Designing a Minibinder for Group-specific Protein

How does a small protein grip a surface that is mostly charged? The site on Group-specific protein is helical and rich in glutamate, with a lysine and a few nonpolar side chains among the acids. Charged groups are comfortable in water, so a binder must repay the cost of displacing it.

Target sequence: MSLVGNLKELQEKAIDEKVLEFASEMEGVITESAVNGYSGYRYQILKENPDKHIMHSKLFVEKLQELMDGVKVEFKGEEKKNILGGSYYEYYIRFSWRD

Starting design, a helical minibinder of 94 residues: DKEIIKAINDFVDQFSKVVKKVKTEKKFDRVLNVGLKMLTILIRDLAKELGGKYKFTKEEIKKMTKKGRARLIMKVAKKLPKIAERRLKRLEAQ

Backbone model:
Amino acid sequence: MSLVGNLKELQEKAIDEKVLEFASEMEGVITESAVNGYSGYRYQILKENPDKHIMHSKLFVEKLQELMDGVKVEFKGEEKKNILGGSYYEYYIRFSWRD
Amino acid sequence: DKEIIKAINDFVDQFSKVVKKVKTEKKFDRVLNVGLKMLTILIRDLAKELGGKYKFTKEEIKKMTKKGRARLIMKVAKKLPKIAERRLKRLEAQ
């Protein structure tokens, strides 16, 4: 196995662990959102989040989507302006469902 | 197959790590439910590979008897009971 191949396998294992943990938490959170009458939920990925690099990955969202059948799961970036006019980005995972 | 056993072992290791972090019964139930979904997907993919690799089509896998499917699922998932059994034996030896 190449060095790159081994590193990618370790990365995928870390992603799988976070997917299990996060999907478990989000099932509870999105259920409560639906109970309150909403059709979606946005989980903001804070700058301080130690797993932000995992949650930014395409593979993370793909695996999460597979577990959330019937709920659309998307990674989004949104440009914001501070009060001084400088721009920054907020990143989130959007969950949405329809009736 | 050694790749199949490795995939199950990796899943069990990941599941164990996440379960150890859980502090409430409600969160534990959710982790179990999601973990079972992940295991089901893993077993479904393994069954497809066996059917597609040798003689099985997707229809042939579906036509397997309930016992045949259950036996395949049990063979793939037997690692979980072994890990639990080894942990119990270590605790009893103390």

All structures and binding effects here are computed, not measured. Each step makes a change to the running best, which is initially the starting design.

Step 1. The Val34Phe variant is likely to bind the target less avidly than the running best. Val34, on binder helix 2, rests against target Leu20, Ala23, Ser24 and Glu27. With phenylalanine, no reliable binding arrangement emerges, which suggests that the ring is too large for this space.

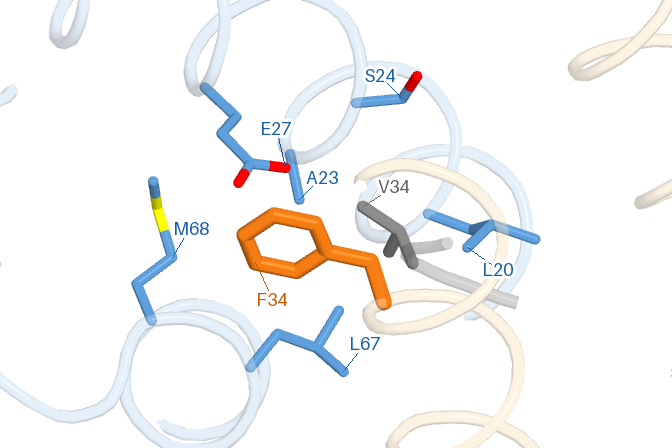
Val34Phe near target Leu20, Ala23, Ser24 and Glu27, with the old side chain gray, the new one orange and target residues blue. Each close-up shows one of several predicted models, with close polar atoms joined by dashes; the text follows the consensus of the predictions, so the two can differ.

Step 2. The binder with Val18Leu is a weaker predicted hit than the running best. Val18, on binder helix 1, lies against target Leu20 and Glu21, while the variant cannot be placed with confidence. Leucine is also nonpolar, so its extra length or different branching is the probable cause.

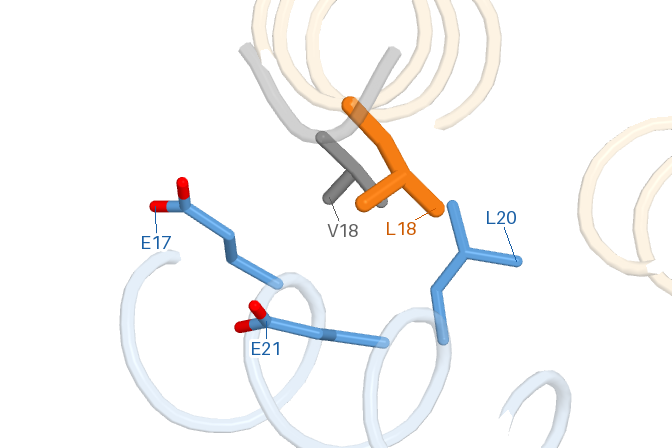
Val18Leu beside target Glu17, Leu20 and Glu21.

Step 3. For the Met38Phe variant, the predicted binding affinity declines. Met38 reaches from binder helix 2 to target Leu20 and Leu67. The variant's contacts are uncertain, but a flexible methionine may settle against these leucines in a way that a rigid ring cannot.

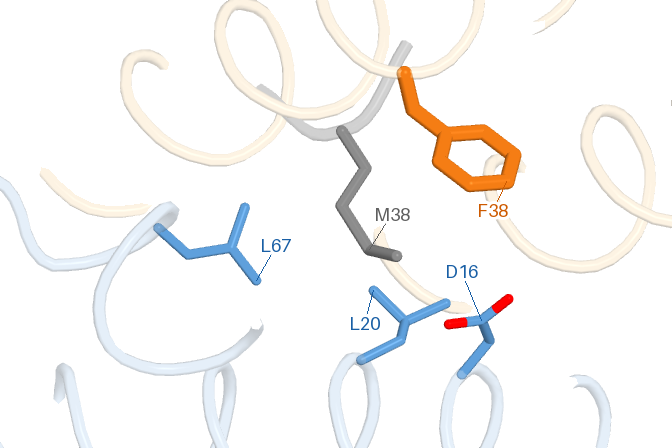
Met38Phe laid onto the earlier design's pose, with target Asp16, Leu20 and Leu67.

Step 4. The Arg30Leu variant is expected to bind less avidly than the running best. Arg30, on binder helix 2, runs along target Ser24 and Gly28, and replacing it leaves the docking in doubt. Leucine gives up both reach and positive charge, either of which could matter on an acidic surface.

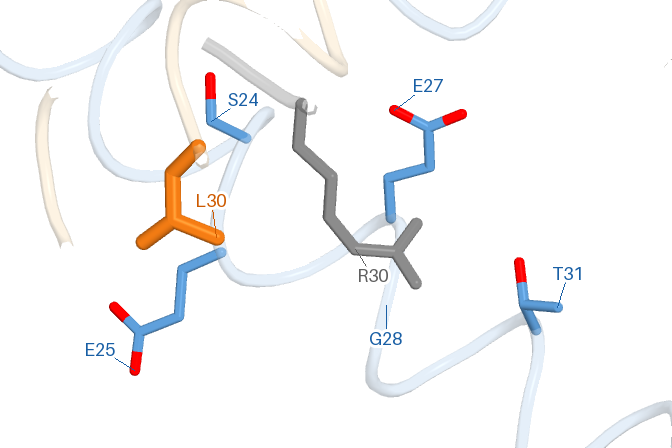
Arg30Leu near target Ser24, Glu25, Glu27 and Gly28.

Step 5. The binder with Lys21Leu is modelled as a weaker hit than the running best. Lys21, on binder helix 1, forms salt bridges with target Glu17 and Glu21. The variant yields no dependable complex, plausibly because leucine offers those carboxylates no partner.

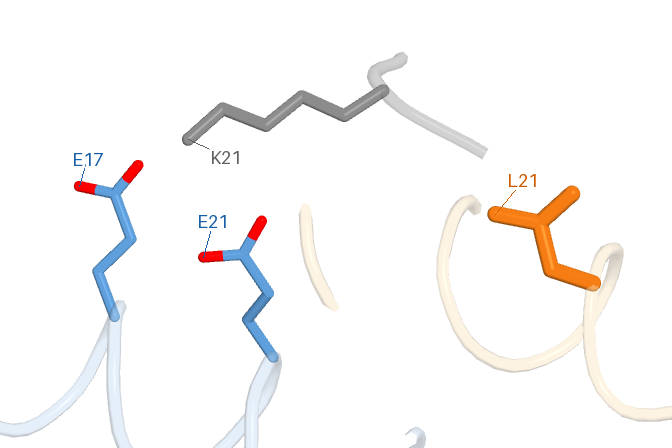
Lys21Leu superimposed on the earlier design's pose, with target Glu17 and Glu21.

Step 6. For the Lys37Glu variant, the computed affinity declines. Lys37, on binder helix 2, pairs with target Glu27. The variant's placement is unresolved, but reversing the charge presumably turns attraction into repulsion.

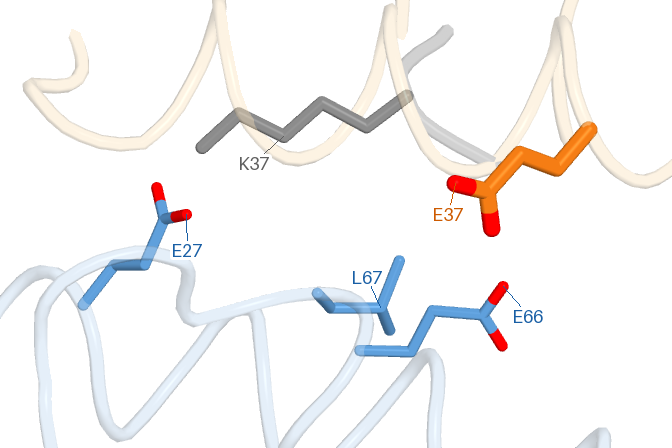
Lys37Glu laid onto the earlier design's pose, with target Glu27, Glu66 and Leu67.

Step 7. The Met74Ile variant is likely to bind about as well as the running best. Neither side chain at this position on binder helix 3 keeps contact with the target. Elsewhere, binder Gln14 gains a hydrogen bond to the backbone of target Lys13, with no evident benefit. The starting design remains the running best.

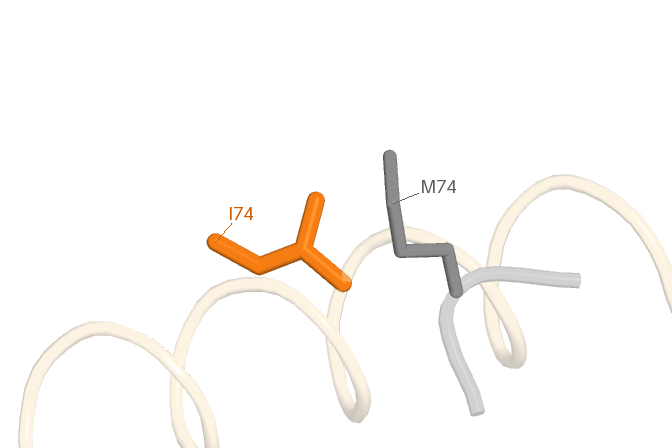
Met74Ile, with the old binder laid onto the new pose and no target residue close enough to draw.

Step 8. The binder with Gly35Ala is a stronger predicted hit than the running best. Both residues, on binder helix 2, only graze target Leu20, so the contacts do not explain the gain. Alanine favors helices more than glycine does and may steady this one. The change is carried forward.

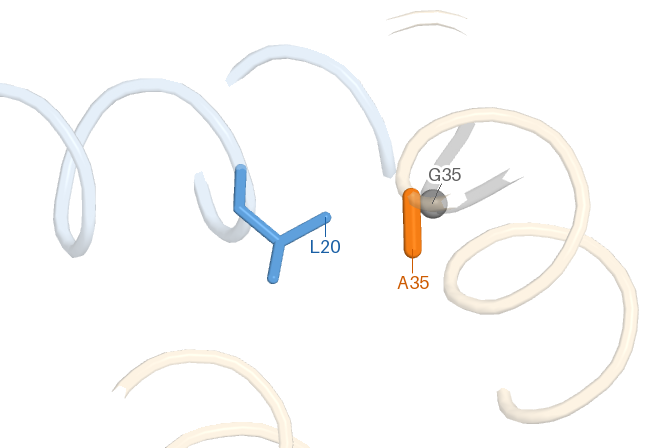
Gly35Ala beside target Leu20.

Step 9. For the Asp10Leu variant, the predicted affinity declines sharply. Asp10, on binder helix 1, sits near the like charge of target Glu9 but leans on target Lys13 and forms a salt bridge with it. Leucine still touches Lys13 but cannot pair with its charge. Binder Asp13 takes up a bridge to that lysine, while binder Lys17 brings a positive charge close to it. The rearrangement apparently does not make up for losing the aspartate.

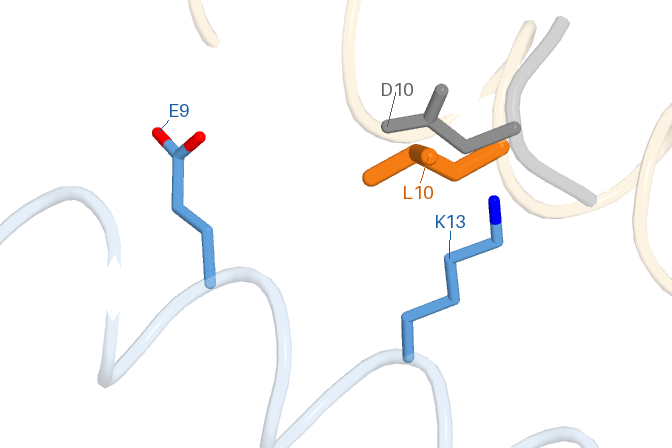
Asp10Leu with target Glu9 and Lys13.

Step 10. The Val34His variant is likely to bind far less avidly than the running best. The valine nestles against target Leu20, Ala23 and Ser24, whereas histidine leaves no trustworthy model of the complex. As with phenylalanine, a ring probably crowds the site, and burying a polar one may cost still more.

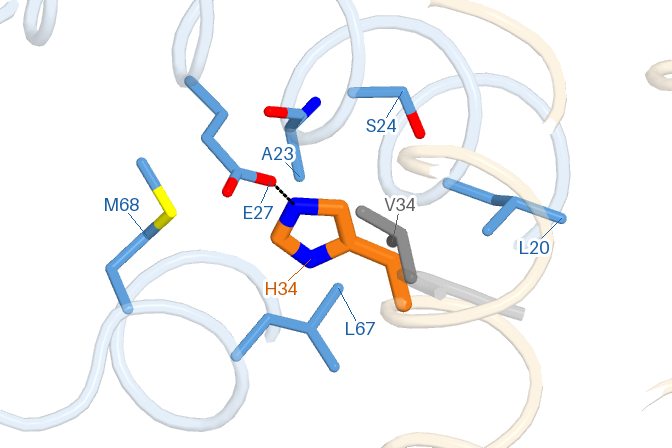
Val34His near target Leu20, Ala23, Ser24 and Glu27.

Step 11. The binder with Lys17Ala is predicted to be a comparable hit to the running best. Lys17, on binder helix 1, lies against target Glu17, which alanine hardly reaches. That contact seems to contribute little, and the change is not kept.

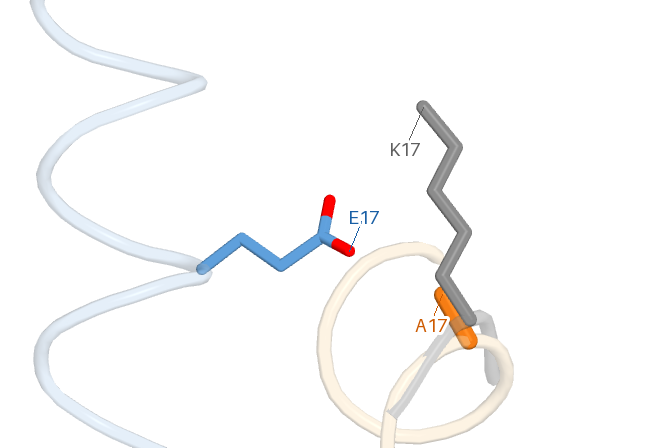
Lys17Ala beside target Glu17.

Step 12. For the Gln14Asn variant, the predicted affinity improves greatly. Gln14, on binder helix 1, only brushes target Lys13, Asp16, Glu17 and Leu20. Asparagine, one methylene shorter, hydrogen-bonds to the backbone of Lys13 and settles against Glu17.

The nearby charges also rearrange. Binder Asp13 gains a salt bridge to target Lys13 as binder Asp10 loses its own. Like-charge approaches of binder Lys6 to target Lys13 and of binder Asp10 to target Glu9 disappear, although binder Lys17 now nears target Lys13. Since glutamine makes a similar backbone bond in step 7 without benefit, the gain may reflect the shorter amide's overall fit more than that bond alone. The change joins Gly35Ala in the running best.

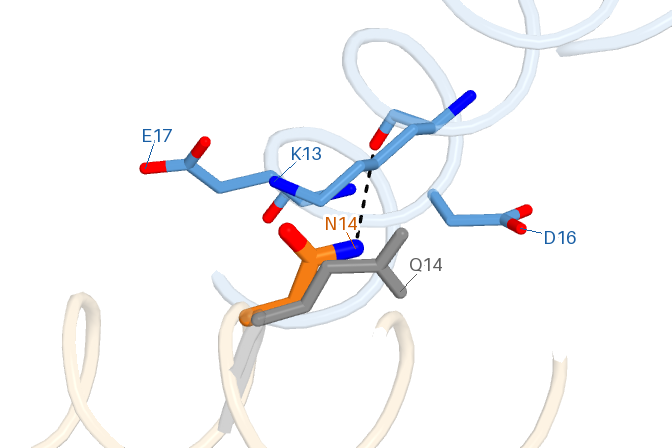
Gln14Asn with target Lys13, Asp16 and Glu17.

Step 13. The Val34Thr variant is expected to bind about as well as the running best. Threonine keeps valine's contact with target Leu20 and trades the packing against Ala23 and Ser24 for a hydrogen bond to Ser24. It has nearly the shape of valine, which supports the idea that size matters more here than strict hydrophobicity. Valine stays.

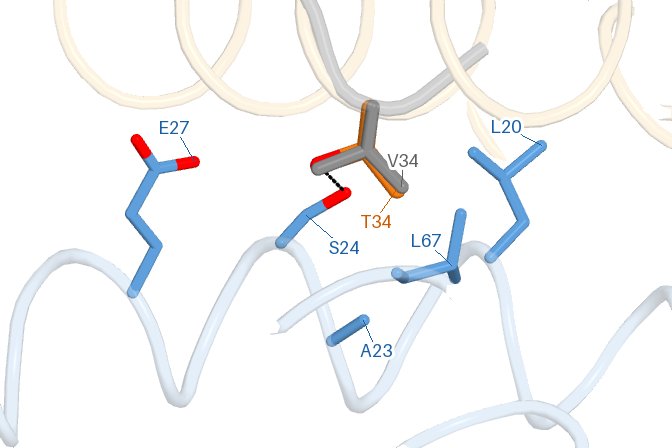
Val34Thr near target Leu20, Ala23 and Ser24.

Step 14. The binder with Val31Met is modelled as a comparable hit to the running best. Val31, on binder helix 2, touches target Ser24, and methionine reaches Leu20 as well. Salt bridges appear from binder Asp10 to target Lys13 and from binder Lys21 to target Glu17, and binder Val34 meets target Glu27. Added contacts need not mean tighter predicted binding, and the change is set aside.

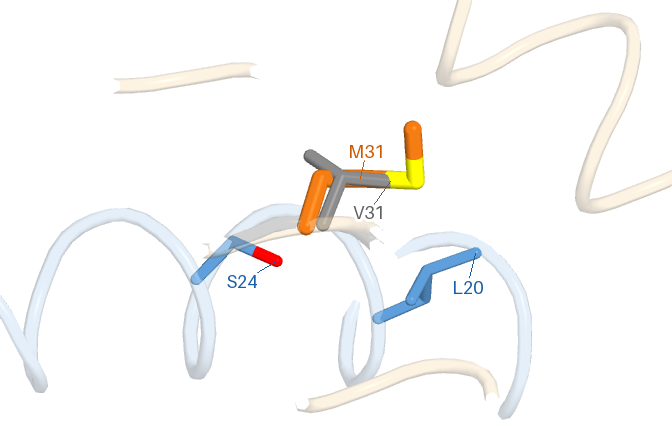
Val31Met beside target Leu20 and Ser24.

Step 15. For the Ala70Lys variant, the computed affinity improves. This position on binder helix 3 has no lasting target contact before or after. Elsewhere, binder Asn14 and Phe15 gain packing against target Lys13 and Leu20 respectively, while binder Asp45 approaches the like charge of target Glu66. The effect appears indirect, perhaps a small shift in the binder or a long-range attraction to the acidic target. The change is carried forward.

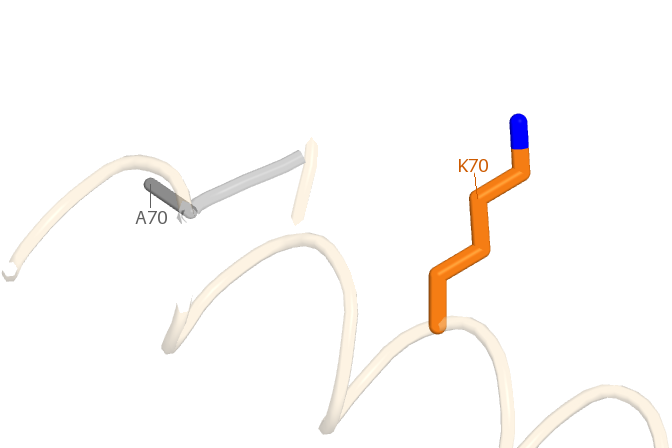
Ala70Lys, with the old binder laid onto the new pose and no target residue near enough to show.

Step 16. The Asp10Trp variant is likely to bind far less avidly than the running best. In that design Asp10 again forms a salt bridge with target Lys13, whereas tryptophan merely lies against the lysine. Binder Asn14 loses its backbone hydrogen bond and binder Phe15 leaves target Leu20, though binder Lys21 gains a bridge to target Glu17. Together with the leucine result, this suggests that the position suits a small acidic residue better than a larger nonpolar one.

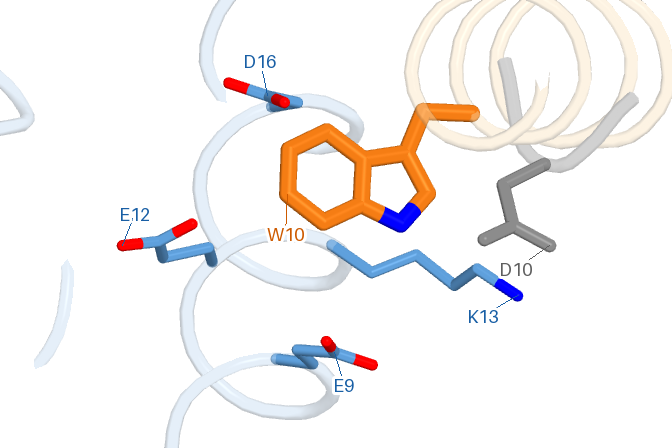
Asp10Trp with target Glu9, Glu12, Lys13 and Asp16.

Step 17. The binder with Val18Arg is a far weaker predicted hit than the running best. Valine sits against target Leu20 and Glu21, and with arginine the binder finds no convincing position. A positive charge might seem welcome among glutamates, but both replacements tried here are longer than valine, which points to limited room.

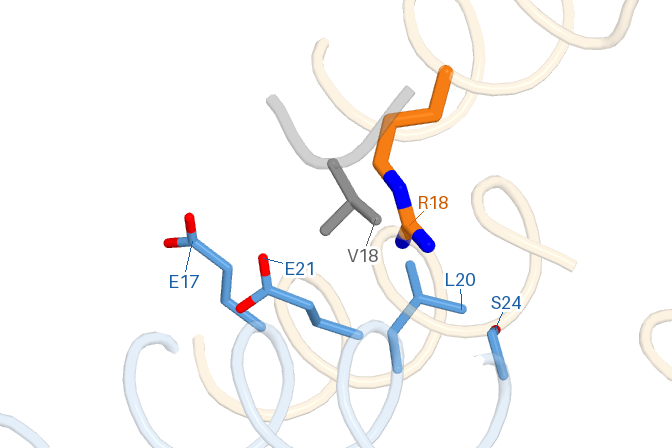
Val18Arg superimposed on the earlier design's pose, with target Glu17, Leu20, Glu21 and Ser24.

Step 18. For the Arg44Ala variant, the predicted affinity declines. Arg44, on binder helix 2, forms a salt bridge with target Glu66, while alanine makes no persistent contact. The lost charge pair is the simplest explanation, and arginine stays.

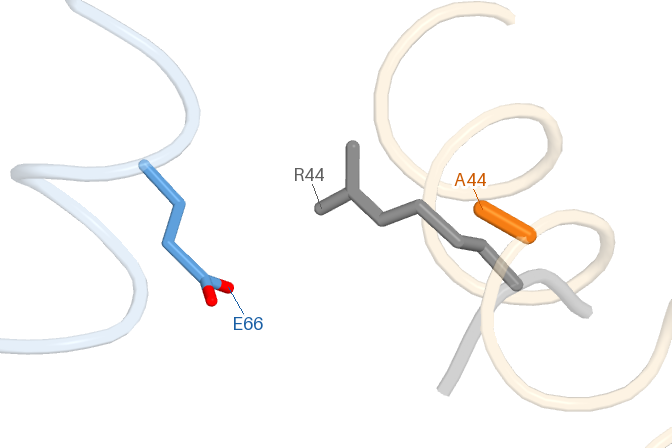
Arg44Ala beside target Glu66.

The best design overall is that of step 15, which combines Gly35Ala, Gln14Asn and Ala70Lys. It is predicted to bind far better than the starting design, and its interface is modelled with confidence.

Final sequence: DKEIIKAINDFVDNFSKVVKKVKTEKKFDRVLNVALKMLTILIRDLAKELGGKYKFTKEEIKKMTKKGRKRLIMKVAKKLPKIAERRLKRLEAQ

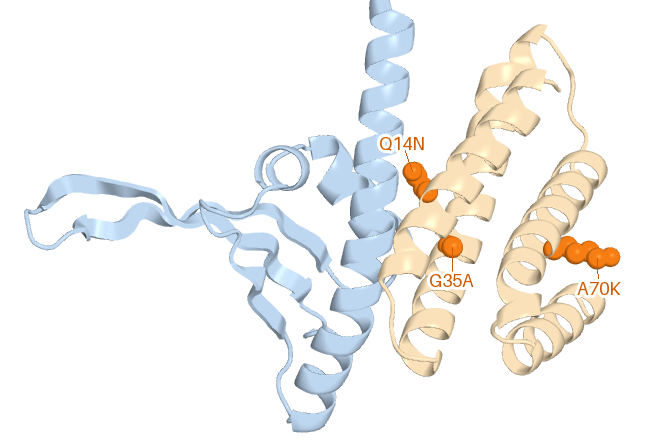
The final complex, with the target pale blue, the binder pale orange and the side chains that differ from the start as orange spheres.

What does this target want from a binder? The predictions favor a closely fitted nonpolar center around target Leu20, supplied by binder Phe15, Val18, Val31, Val34, Ala35 and Met38. They prefer small, beta-branched side chains at positions 18 and 34, with threonine tolerated at 34, along with flexible methionine at 38 and alanine over glycine at 35.

Around that center they favor matched polar groups. Binder Asn14 bonds to the backbone of target Lys13, whose charge is met by binder Asp10 and Asp13. Binder Lys21 and Arg44 pair with target Glu21 and Glu66, and basic residues are also preferred at binder positions 30 and 37 and, away from the interface, at 70. The predictions argue against longer side chains at 18, rings at 34 or 38, an acid at 37, and nonpolar replacements for the charges at 10, 21, 30 and 44.